User: How does an antibody grip a largely helical patch where acidic, polar and greasy side chains sit together? The target is 7,8-dihydroneopterin aldolase from Lactobacillaceae, and the binder is an antibody Fv.

Target sequence: MKIKLNDMQFHSYIGFYPAEREVGQDITVNLTLTLPDRPLETYLSDDLTQTVNYGDVYDLVTAMATAKNEIKLIETLAAQMIQAIHQQFPNEIEQINVRIKKHNLPINGILDSAEIELVG

Starting design: VH: QVQLVQSGAEVKKPGSSVKVSCKASGGTDSNYFLSWVRQAPGQGLEWMGGIYPVVGVANYAQKFQGRVTITADESTSTAYMELSSLRSEDTAVYYCARRARGSSGGYMDVWGKGTTVTVSS VL: QSVLTQPPSVSAAPGQKVTISCSGSSSYFGGFGVSWYQQLPGTAPKLLIYDDNKRPSGIPDRFSGSKSGTSATLGITGLQTGDEADYYCGTRDLGNAIATVFGGGTKLTVL

Modelled complex:
């Protein structure tokens, strides 16, 4: 089974430059959680203990995305999210795919965003 | 059941720092998300910040950003709140409280007994 | 001022019923659950009600909660002198869902 948290929007204090980190910027996070395979019958009992609570995962992602901890790179934030989710929900998730979009780019170009994708 | 045991009362001078501890015992869910809430004499409850003790990520209320540091030692099931540059208005009871999992409202189901911090010259 | 508004005090006689209100915007109450806390004199707060109307184990059914529109209500029946306390509502902060916002508190006097 896969659980997807789509288009989570945060004001994040991440950036390579100190001024970027002080002001902050909006990022978009997409998360896919791959859970261990289970028989379809597992989910027929309407039992919350048989799945991962995506509200709890959303809360942890919110805490990580909005923390003021001087992170420079969205690659670092994505790696920390993967590590944190595995630590907080041990033995519940087989694989985590994180995609983070950054819209405010310090480059000369015309594009909507840059996105990184990390799997772990 | 989970219990939160806090360090004893402290008397501090203005401009100093205080570090309050909160030890969790009696359950695995004790390490989910731990908040610090203060209450000045005759006043209401004020959320200061919180931490995921297993992960070590903390978040702070804007009012306290830059003065408060929340940390955790997962190996001892103990969290710490340090408040710097103390002023007389920081005289309060400081509570640690666990936020329950799976909550739509972010409710706090277990509270410490509180630590009285008095800031006087 | 708190974003959650409570009356500063309420009173009722032993054995009576009392209600304590908590007013907030539809944004707070439409999206988030409401919790209620009892603080007996000289003690830490204790959870009475979570997710609008649910009681933790050990809380008697004479404590009840409800939420409608822009208001949440704590109901207490069969009042006892030991119910004399401060009562707080709480929910998630709109600006930071990890944070908790509390009402200003209501002092219950049992006469």
């Amino acid at each position: 089974m896969k659980i997807k948290l789509n288009d989570m929007q945060f004001h994040s204090y991440i950036g390579f430059y100190p001024a970027e980190r002080e002001v902050g910027q909006d990022i978009t996070v997409n998360l896919t959680l791959t859970l261990p395979d289970r028989p379809l019958e597992t989910y027929l009992s309407d039992d919350l203990t048989q799945t991962v609570n995506y509200g709890d995962v959303y809360d942890l992602v919110t805490a990580m995305a909005t923390a003021k901890n001087e992170i420079k790179l969205i690659e670092t934030l994505a790696a920390q999210m993967i590590q944190a989710i595995h630590q907080q929900f041990p033995n519940e998730i087989e694989q985590i795919n994180v995609r983070i979009k950054k819209h405010n780019l310090p480059i000369n170009g015309i594009l909507d965003s840059a996105e990184i994708e990390l799997v772990g | 059941q989970v219990q939160l045991v806090q360090s004893g009362a402290e008397v501090k001078k203005p401009g100093s720092s205080v570090k309050v501890s909160c030890k969790a015992s009696g359950g695995t869910d004790s390490n989910y998300f731990l908040s610090w809430v203060r209450q000045a004499p005759g006043q209401g409850l004020e959320w200061m910040g919180g931490i995921y003790p297993v992960v070590g990520v903390a978040n702070y209320a804007q009012k306290f950003q830059g003065r408060v540091t929340i940390t955790a030692d997962e190996s001892t099931s103990t969290a710490y709140m340090e408040l710097s540059s103390l002023r007389s208005e920081d005289t309060a009871v400081y509570y640690c409280a666990r936020r329950a999992r799976g909550s739509s409202g972010g409710y706090m189901d277990v509270w410490g007994k509180g630590t009285t911090v008095t800031v006087s010259s | 001022q708190s974003v959650l508004t409570q009356p500063p005090s309420v009173s009722a006689a032993p054995g009576q019923k009392v209600t304590i209100s908590c007013s907030g915007s539809s944004s707070y109450f439409g999206g988030f659950g409401v919790s209620w806390y009892q603080q007996l004199p000289g003690t830490a707060p204790k959870l009475l009600i979570y997710d609008d109307n649910k009681r933790p184990s050990g809380i008697p059914d004479r404590f009840s909660g409800s939420k409608s529109g822009t208001s949440a209500t704590l109901g207490i029946t069969g009042l006892q002198t030991g119910d004399e306390a401060d009562y707080y509502c709480g929910t998630r902060d709109l600006g930071n869902a990890i944070a908790t916002v509390f009402g200003g508190g209501t002092k219950l006097t049992v006469l």

Expert: It has to cover the greasy surface while finding partners for the polar groups it shields from water. The structures and outcomes here all come from computation, not from measurement. H: and L: mark the binder's heavy and light chains, each numbered sequentially, and unprefixed residues are the target's.

At the start, H:Tyr52, H:Val54, H:Val55 and H:Val57 in CDR-H2 cover Leu60, Ala63, Met64, Ala84, Gln87 and Gln88. H:Arg99 and L:Arg92 form salt bridges with Asp59, and H:Arg101 pairs with Asp56.

User: Are H:V57R and L:R92Y together a favourable change?

Expert: No, they are predicted to be strongly unfavourable. This variant cannot be placed reliably on the target. A long, charged side chain replaces the valine against Ala63 and Met64, while tyrosine in CDR-L3 cannot keep the salt bridge to Asp59. Either could be responsible. The starting sequence remains the working design.

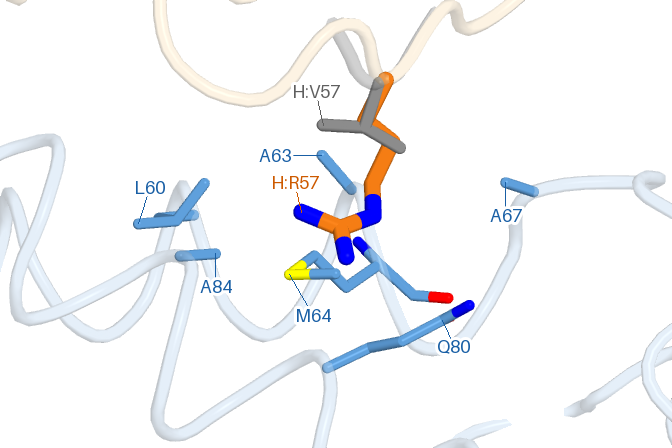
H:V57R overlaid on the earlier pose near Ala63 and Met64, with the old side chain gray, the new one orange and target residues blue. Throughout, dashed lines are the polar contacts of just the one model drawn; the description keeps to bonds found in a majority of the models.

User: If the working design acquires H:Y52F, which way does binding move?

Expert: Upward, according to the prediction. Tyrosine hydrogen-bonds to the Leu60 backbone and contacts Leu60, Ala63 and Gln88. Phenylalanine gives up that bond and Gln88, lying against Asp59, Leu60 and Ala63. H:Val55 gains Gln87 and Gln88, and H:Val57 gains Leu60, though H:Val54 loses Gln87. Closer packing of the loop may outweigh the lost bond. The mutation is kept.

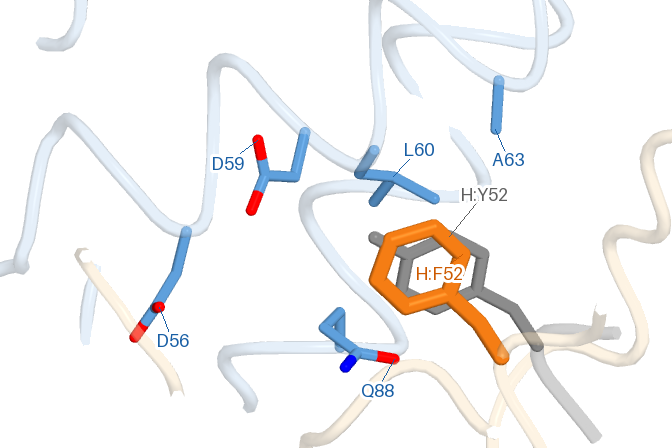
H:Y52F beside Asp59, Leu60, Ala63 and Gln88.

User: Is the binder improved by H:F52Y, H:V55P, L:G95I and L:N96S?

Expert: It appears not; predicted binding is much worse, and no dependable pose emerges. Tyrosine is already accommodated in the starting design, so suspicion falls more on the others. Proline may distort the loop where H:Val55 meets Ala84, Gln87 and Gln88. In CDR-L3, isoleucine crowds a position that only grazes Thr66, and serine shortens the side chain hydrogen-bonded to it. The variant is dropped.

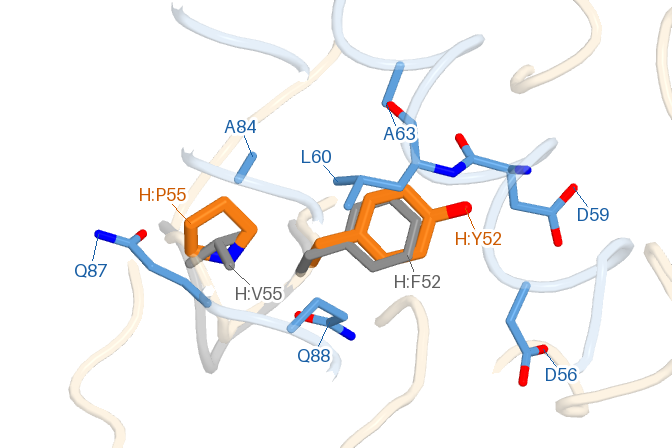
H:F52Y and H:V55P overlaid on the earlier pose near Leu60, Ala63, Ala84 and Gln88.

User: Characterise the effect of L:I98V.

Expert: Unfavourable: modelled binding suffers. Valine still meets Asp59 and Ala63, but nearby L:Asn96 no longer rests against Thr66. The smaller side chain probably supports this stretch of CDR-L3 less well. Isoleucine stays.

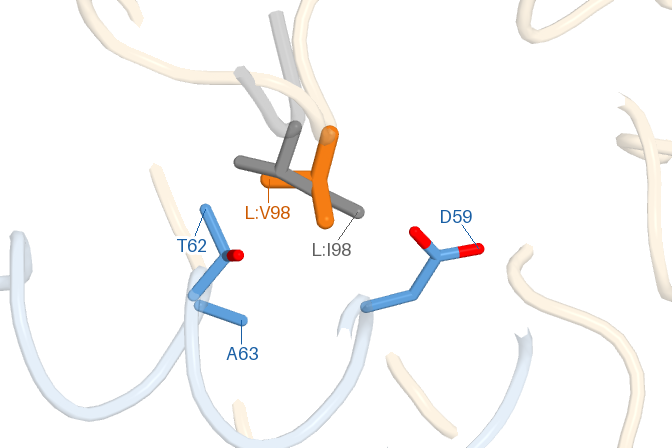
L:I98V beside Asp59, Thr62 and Ala63.

User: Would H:N31R with L:A97P tighten or loosen the grip?

Expert: Tighten it, the prediction says. In CDR-H1, asparagine contacts Gln88 and hydrogen-bonds to its backbone. Arginine holds Gln88 too, bonding through its own backbone, and reaches Glu92 for a salt bridge. Proline settles against Thr62, which alanine only brushes, and the H:Val54 backbone gains a hydrogen bond to Gln87. Charge pairing and a stiffer CDR-L3 could each contribute. Both mutations join the working design.

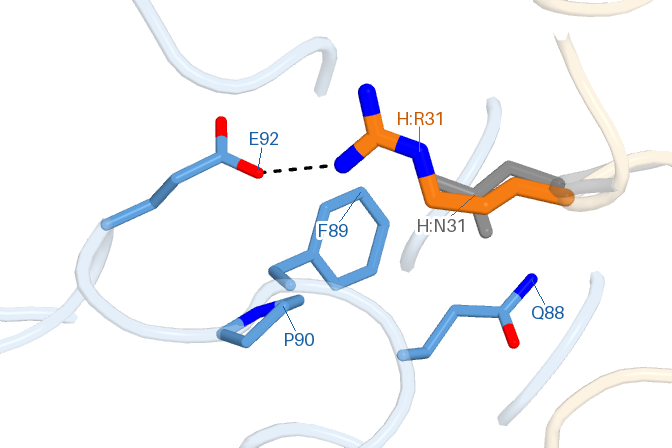
H:N31R near Gln88, Phe89 and Glu92.

User: Do H:R31S, H:N59H, L:R92D and L:N96R make a better or a worse binder?

Expert: A far worse one, as computed. Serine loses Glu92 and scarcely reaches Gln88. Histidine touches Thr66 but lacks the asparagine's hydrogen bonds to Thr66 and the Ala63 backbone, and L:Arg96 leaves Thr66 altogether. L:Asp92 puts a negative charge where arginine pairs with Asp59. H:Arg101 picks up Asp59, which apparently cannot offset these losses. None is kept.

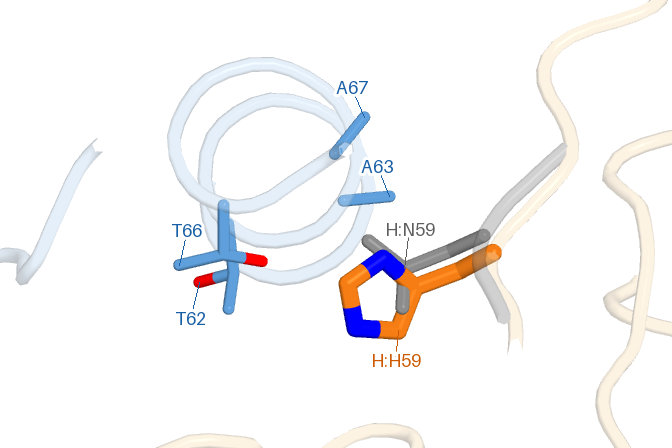
H:N59H near Ala63 and Thr66.

User: Is L:G31S a favourable change?

Expert: It is predicted to be neutral. Neither glycine nor serine at this CDR-L1 position makes lasting contact with the target, so little is at stake. The working design keeps glycine.

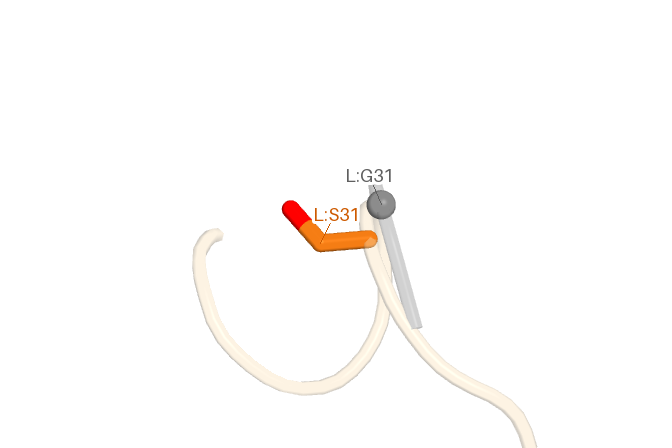
L:G31S, with no target residue close enough to draw.

User: Where would binding move with H:F52P, H:V57K, L:R92L and L:P97T?

Expert: Sharply downward, most likely, and the modelled binder adopts a different pose. Proline and lysine abandon the patch around Leu60 and Ala63, leucine cannot pair with Asp59, and threonine leaves Thr62. These positions make only glancing contacts elsewhere, or none. Removing hydrophobic packing and charge pairing together probably unseats the binder, so the variant is set aside.

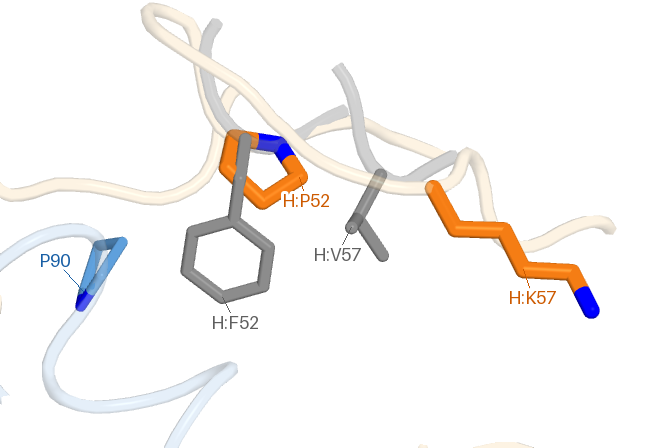
H:F52P and H:V57K near Pro90, with the old binder overlaid on the new pose.

User: Is the binder improved by H:R31I, H:A58Q, H:R101I and L:N96K?

Expert: Apparently not; predicted binding falls steeply, with no trustworthy placement. The isoleucines cannot form the arginines' salt bridges to Glu92 and Asp56. Lysine replaces a hydrogen-bond partner of Thr66, and glutamine adds bulk near Ala63 and Ala67. Lost charge pairing is a plausible cause, but is not isolated. The working design stands.

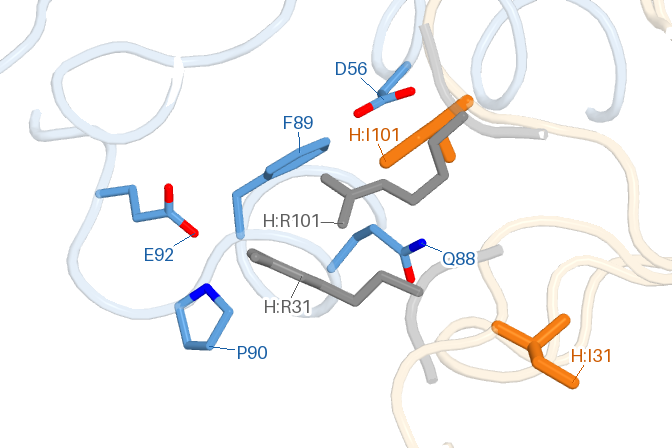
H:R101I and H:R31I overlaid on the earlier pose near Asp56, Gln88 and Glu92.

User: What is the effect of H:R31T alone?

Expert: Very unfavourable: computed binding suffers badly. Threonine holds neither Gln88 nor Glu92, and H:Val54 loses its hydrogen bond to Gln87. H:Tyr32 comes into contact with Asp56 and Gln88 without making up the difference. A short, branched side chain seems poorly suited to this reach, and arginine stays.

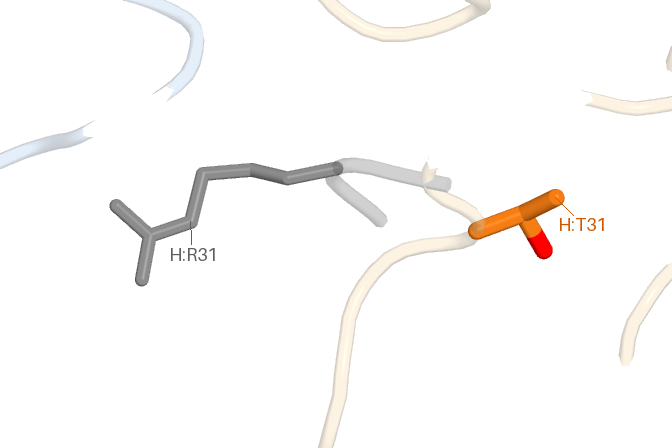
H:R31T, with the old binder overlaid on the new pose and no target residue close enough to draw.

User: Would H:R101K, H:G102E, L:G95L and L:N96E tighten or loosen the grip?

Expert: They are expected to loosen it. In CDR-H3, lysine touches Asp56 without the salt bridge. Glutamate keeps glycine's backbone bond to Asp56 and adds contact with Leu48, but brings negative charge near an acid. Both light-chain positions leave Thr66, and CDR-H2 loses contacts with Gln87 and Gln88. The blame cannot be apportioned, and nothing is carried forward.

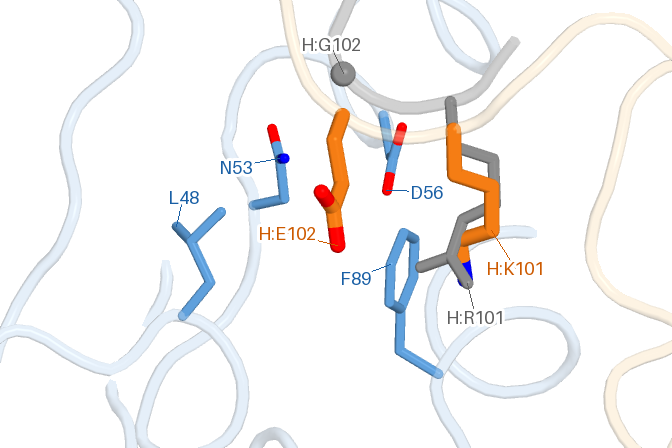
H:G102E and H:R101K near Leu48, Asn53 and Asp56.

User: Does H:R31H make a better or a worse binder?

Expert: A worse one in the prediction. Histidine hydrogen-bonds with Gln88 and lies against both it and Phe89, but the Glu92 salt bridge is gone. Its milder penalty than threonine's suggests that holding Gln88 and pairing with Glu92 each matter. Arginine remains.

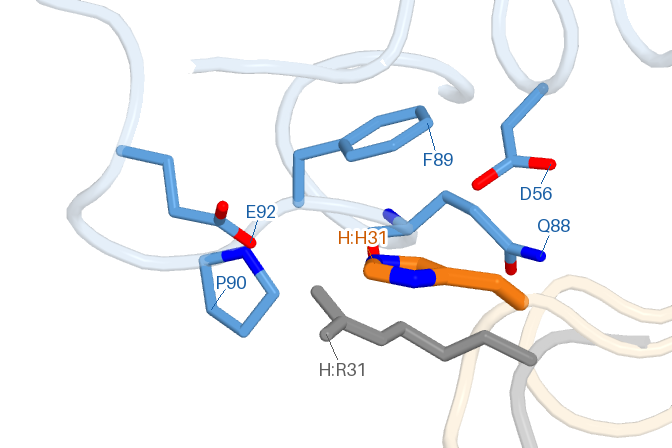
H:R31H near Gln88, Phe89 and Glu92.

User: Are H:Y32W, H:F52Y, H:G102N and L:I98L a favourable change?

Expert: Yes, they are predicted to be favourable. Where H:Tyr32 has no stable contact, tryptophan spreads across Asp56, Gln88 and Phe89, and its backbone hydrogen-bonds to Gln88. H:Tyr52 restores the bond to the Leu60 backbone. H:Asn102 keeps the backbone bond to Asp56 while touching Leu48 and hydrogen-bonding to Asn53. Leucine retains Asp59 and Ala63, though not Thr62.

H:Arg31 now releases Gln88 and Glu92, and H:Arg101 moves to Phe89 and takes over the Glu92 salt bridge. Broader coverage plausibly explains the gain, although no mutation can be credited alone. This becomes the working design.

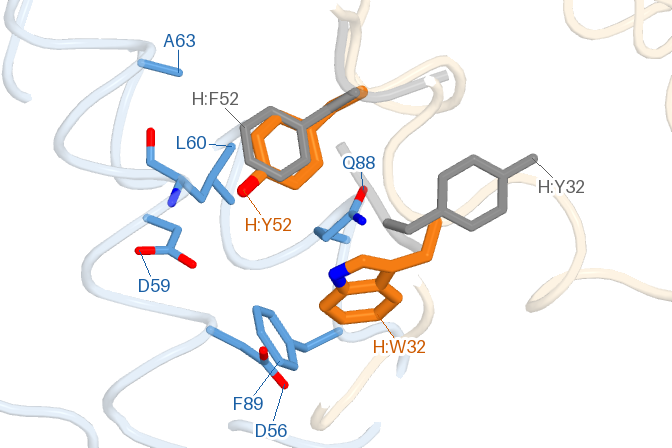
H:F52Y and H:Y32W near Asp56, Leu60, Ala63, Gln88 and Phe89.

User: If it then acquires H:Y52S, which way does binding move?

Expert: Far downward, by the prediction. Serine hydrogen-bonds to Gln88 but loses the ring's contact with Leu60 and Ala63, along with the bond to the Leu60 backbone. The backbone bond to Gln88 also passes from H:Trp32 to H:Arg31. Since phenylalanine works here without a hydroxyl, the missing ring is the likely problem. Tyrosine stays.

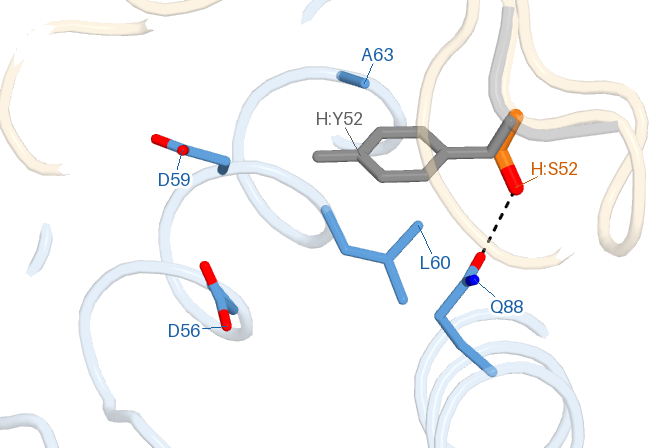
H:Y52S near Leu60, Ala63 and Gln88.

User: Is the binder improved by H:Y52P, H:V55S, H:R101Q and L:L98N?

Expert: It appears not; modelled binding is much worse, and no convincing complex forms. Proline removes the ring over Leu60 and Ala63. Serine and asparagine put polar groups where hydrophobic side chains meet Ala84 and Ala63, and glutamine lacks the charge to pair with Glu92. These effects cannot be separated, and the variant is discarded.

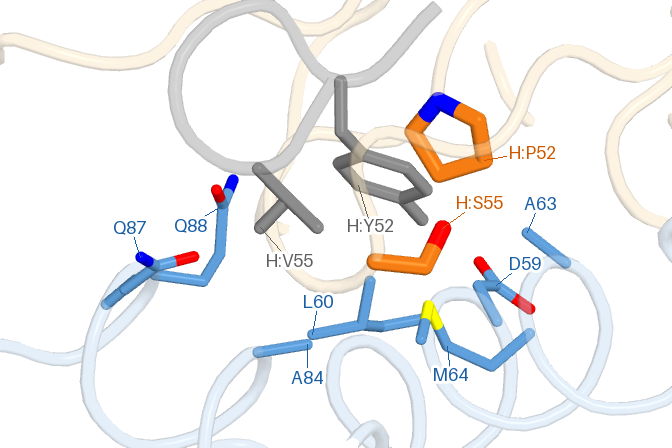
H:V55S and H:Y52P overlaid on the earlier pose near Leu60, Ala63, Ala84 and Gln88.

User: Which design is best overall, and what does this target want?

Expert: The best carries H:N31R, H:Y32W, H:G102N, L:A97P and L:I98L, with H:Tyr52 as at the start. It is predicted to bind far better than the starting design, through a confidently modelled interface.

Final design: VH: QVQLVQSGAEVKKPGSSVKVSCKASGGTDSRWFLSWVRQAPGQGLEWMGGIYPVVGVANYAQKFQGRVTITADESTSTAYMELSSLRSEDTAVYYCARRARNSSGGYMDVWGKGTTVTVSS VL: QSVLTQPPSVSAAPGQKVTISCSGSSSYFGGFGVSWYQQLPGTAPKLLIYDDNKRPSGIPDRFSGSKSGTSATLGITGLQTGDEADYYCGTRDLGNPLATVFGGGTKLTVL

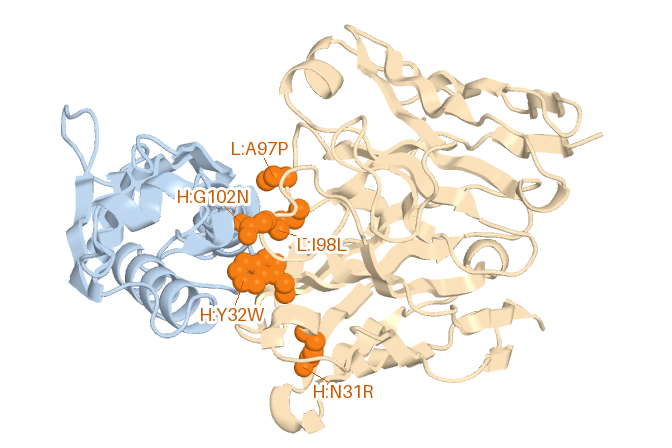
The whole final complex, with the target pale blue, the binder pale orange and side chains that differ from the start as orange spheres.

The predictions favour an aromatic ring at H:52 over Leu60 and Ala63, either phenylalanine or tyrosine depending on its surroundings. Around it, valines at H:54, H:55 and H:57 cover Gln87, Ala84 and Met64, and isoleucine or leucine at L:98 meets Asp59 and Ala63. They also favour arginines facing the acids: H:99 and L:92 for Asp59, and H:31 or H:101 for Glu92. Tryptophan at H:32 against Gln88 and Phe89, asparagine at H:102 near Asn53, and proline at L:97 against Thr62 belong to the best design, though each is supported only in combination.

The clearest things to avoid are serine at H:52, valine at L:98, and threonine or histidine at H:31 while that position holds Glu92. Combinations that put proline or charge into the hydrophobic part of CDR-H2, or remove the arginines paired with the target's acids, are also predicted to bind poorly.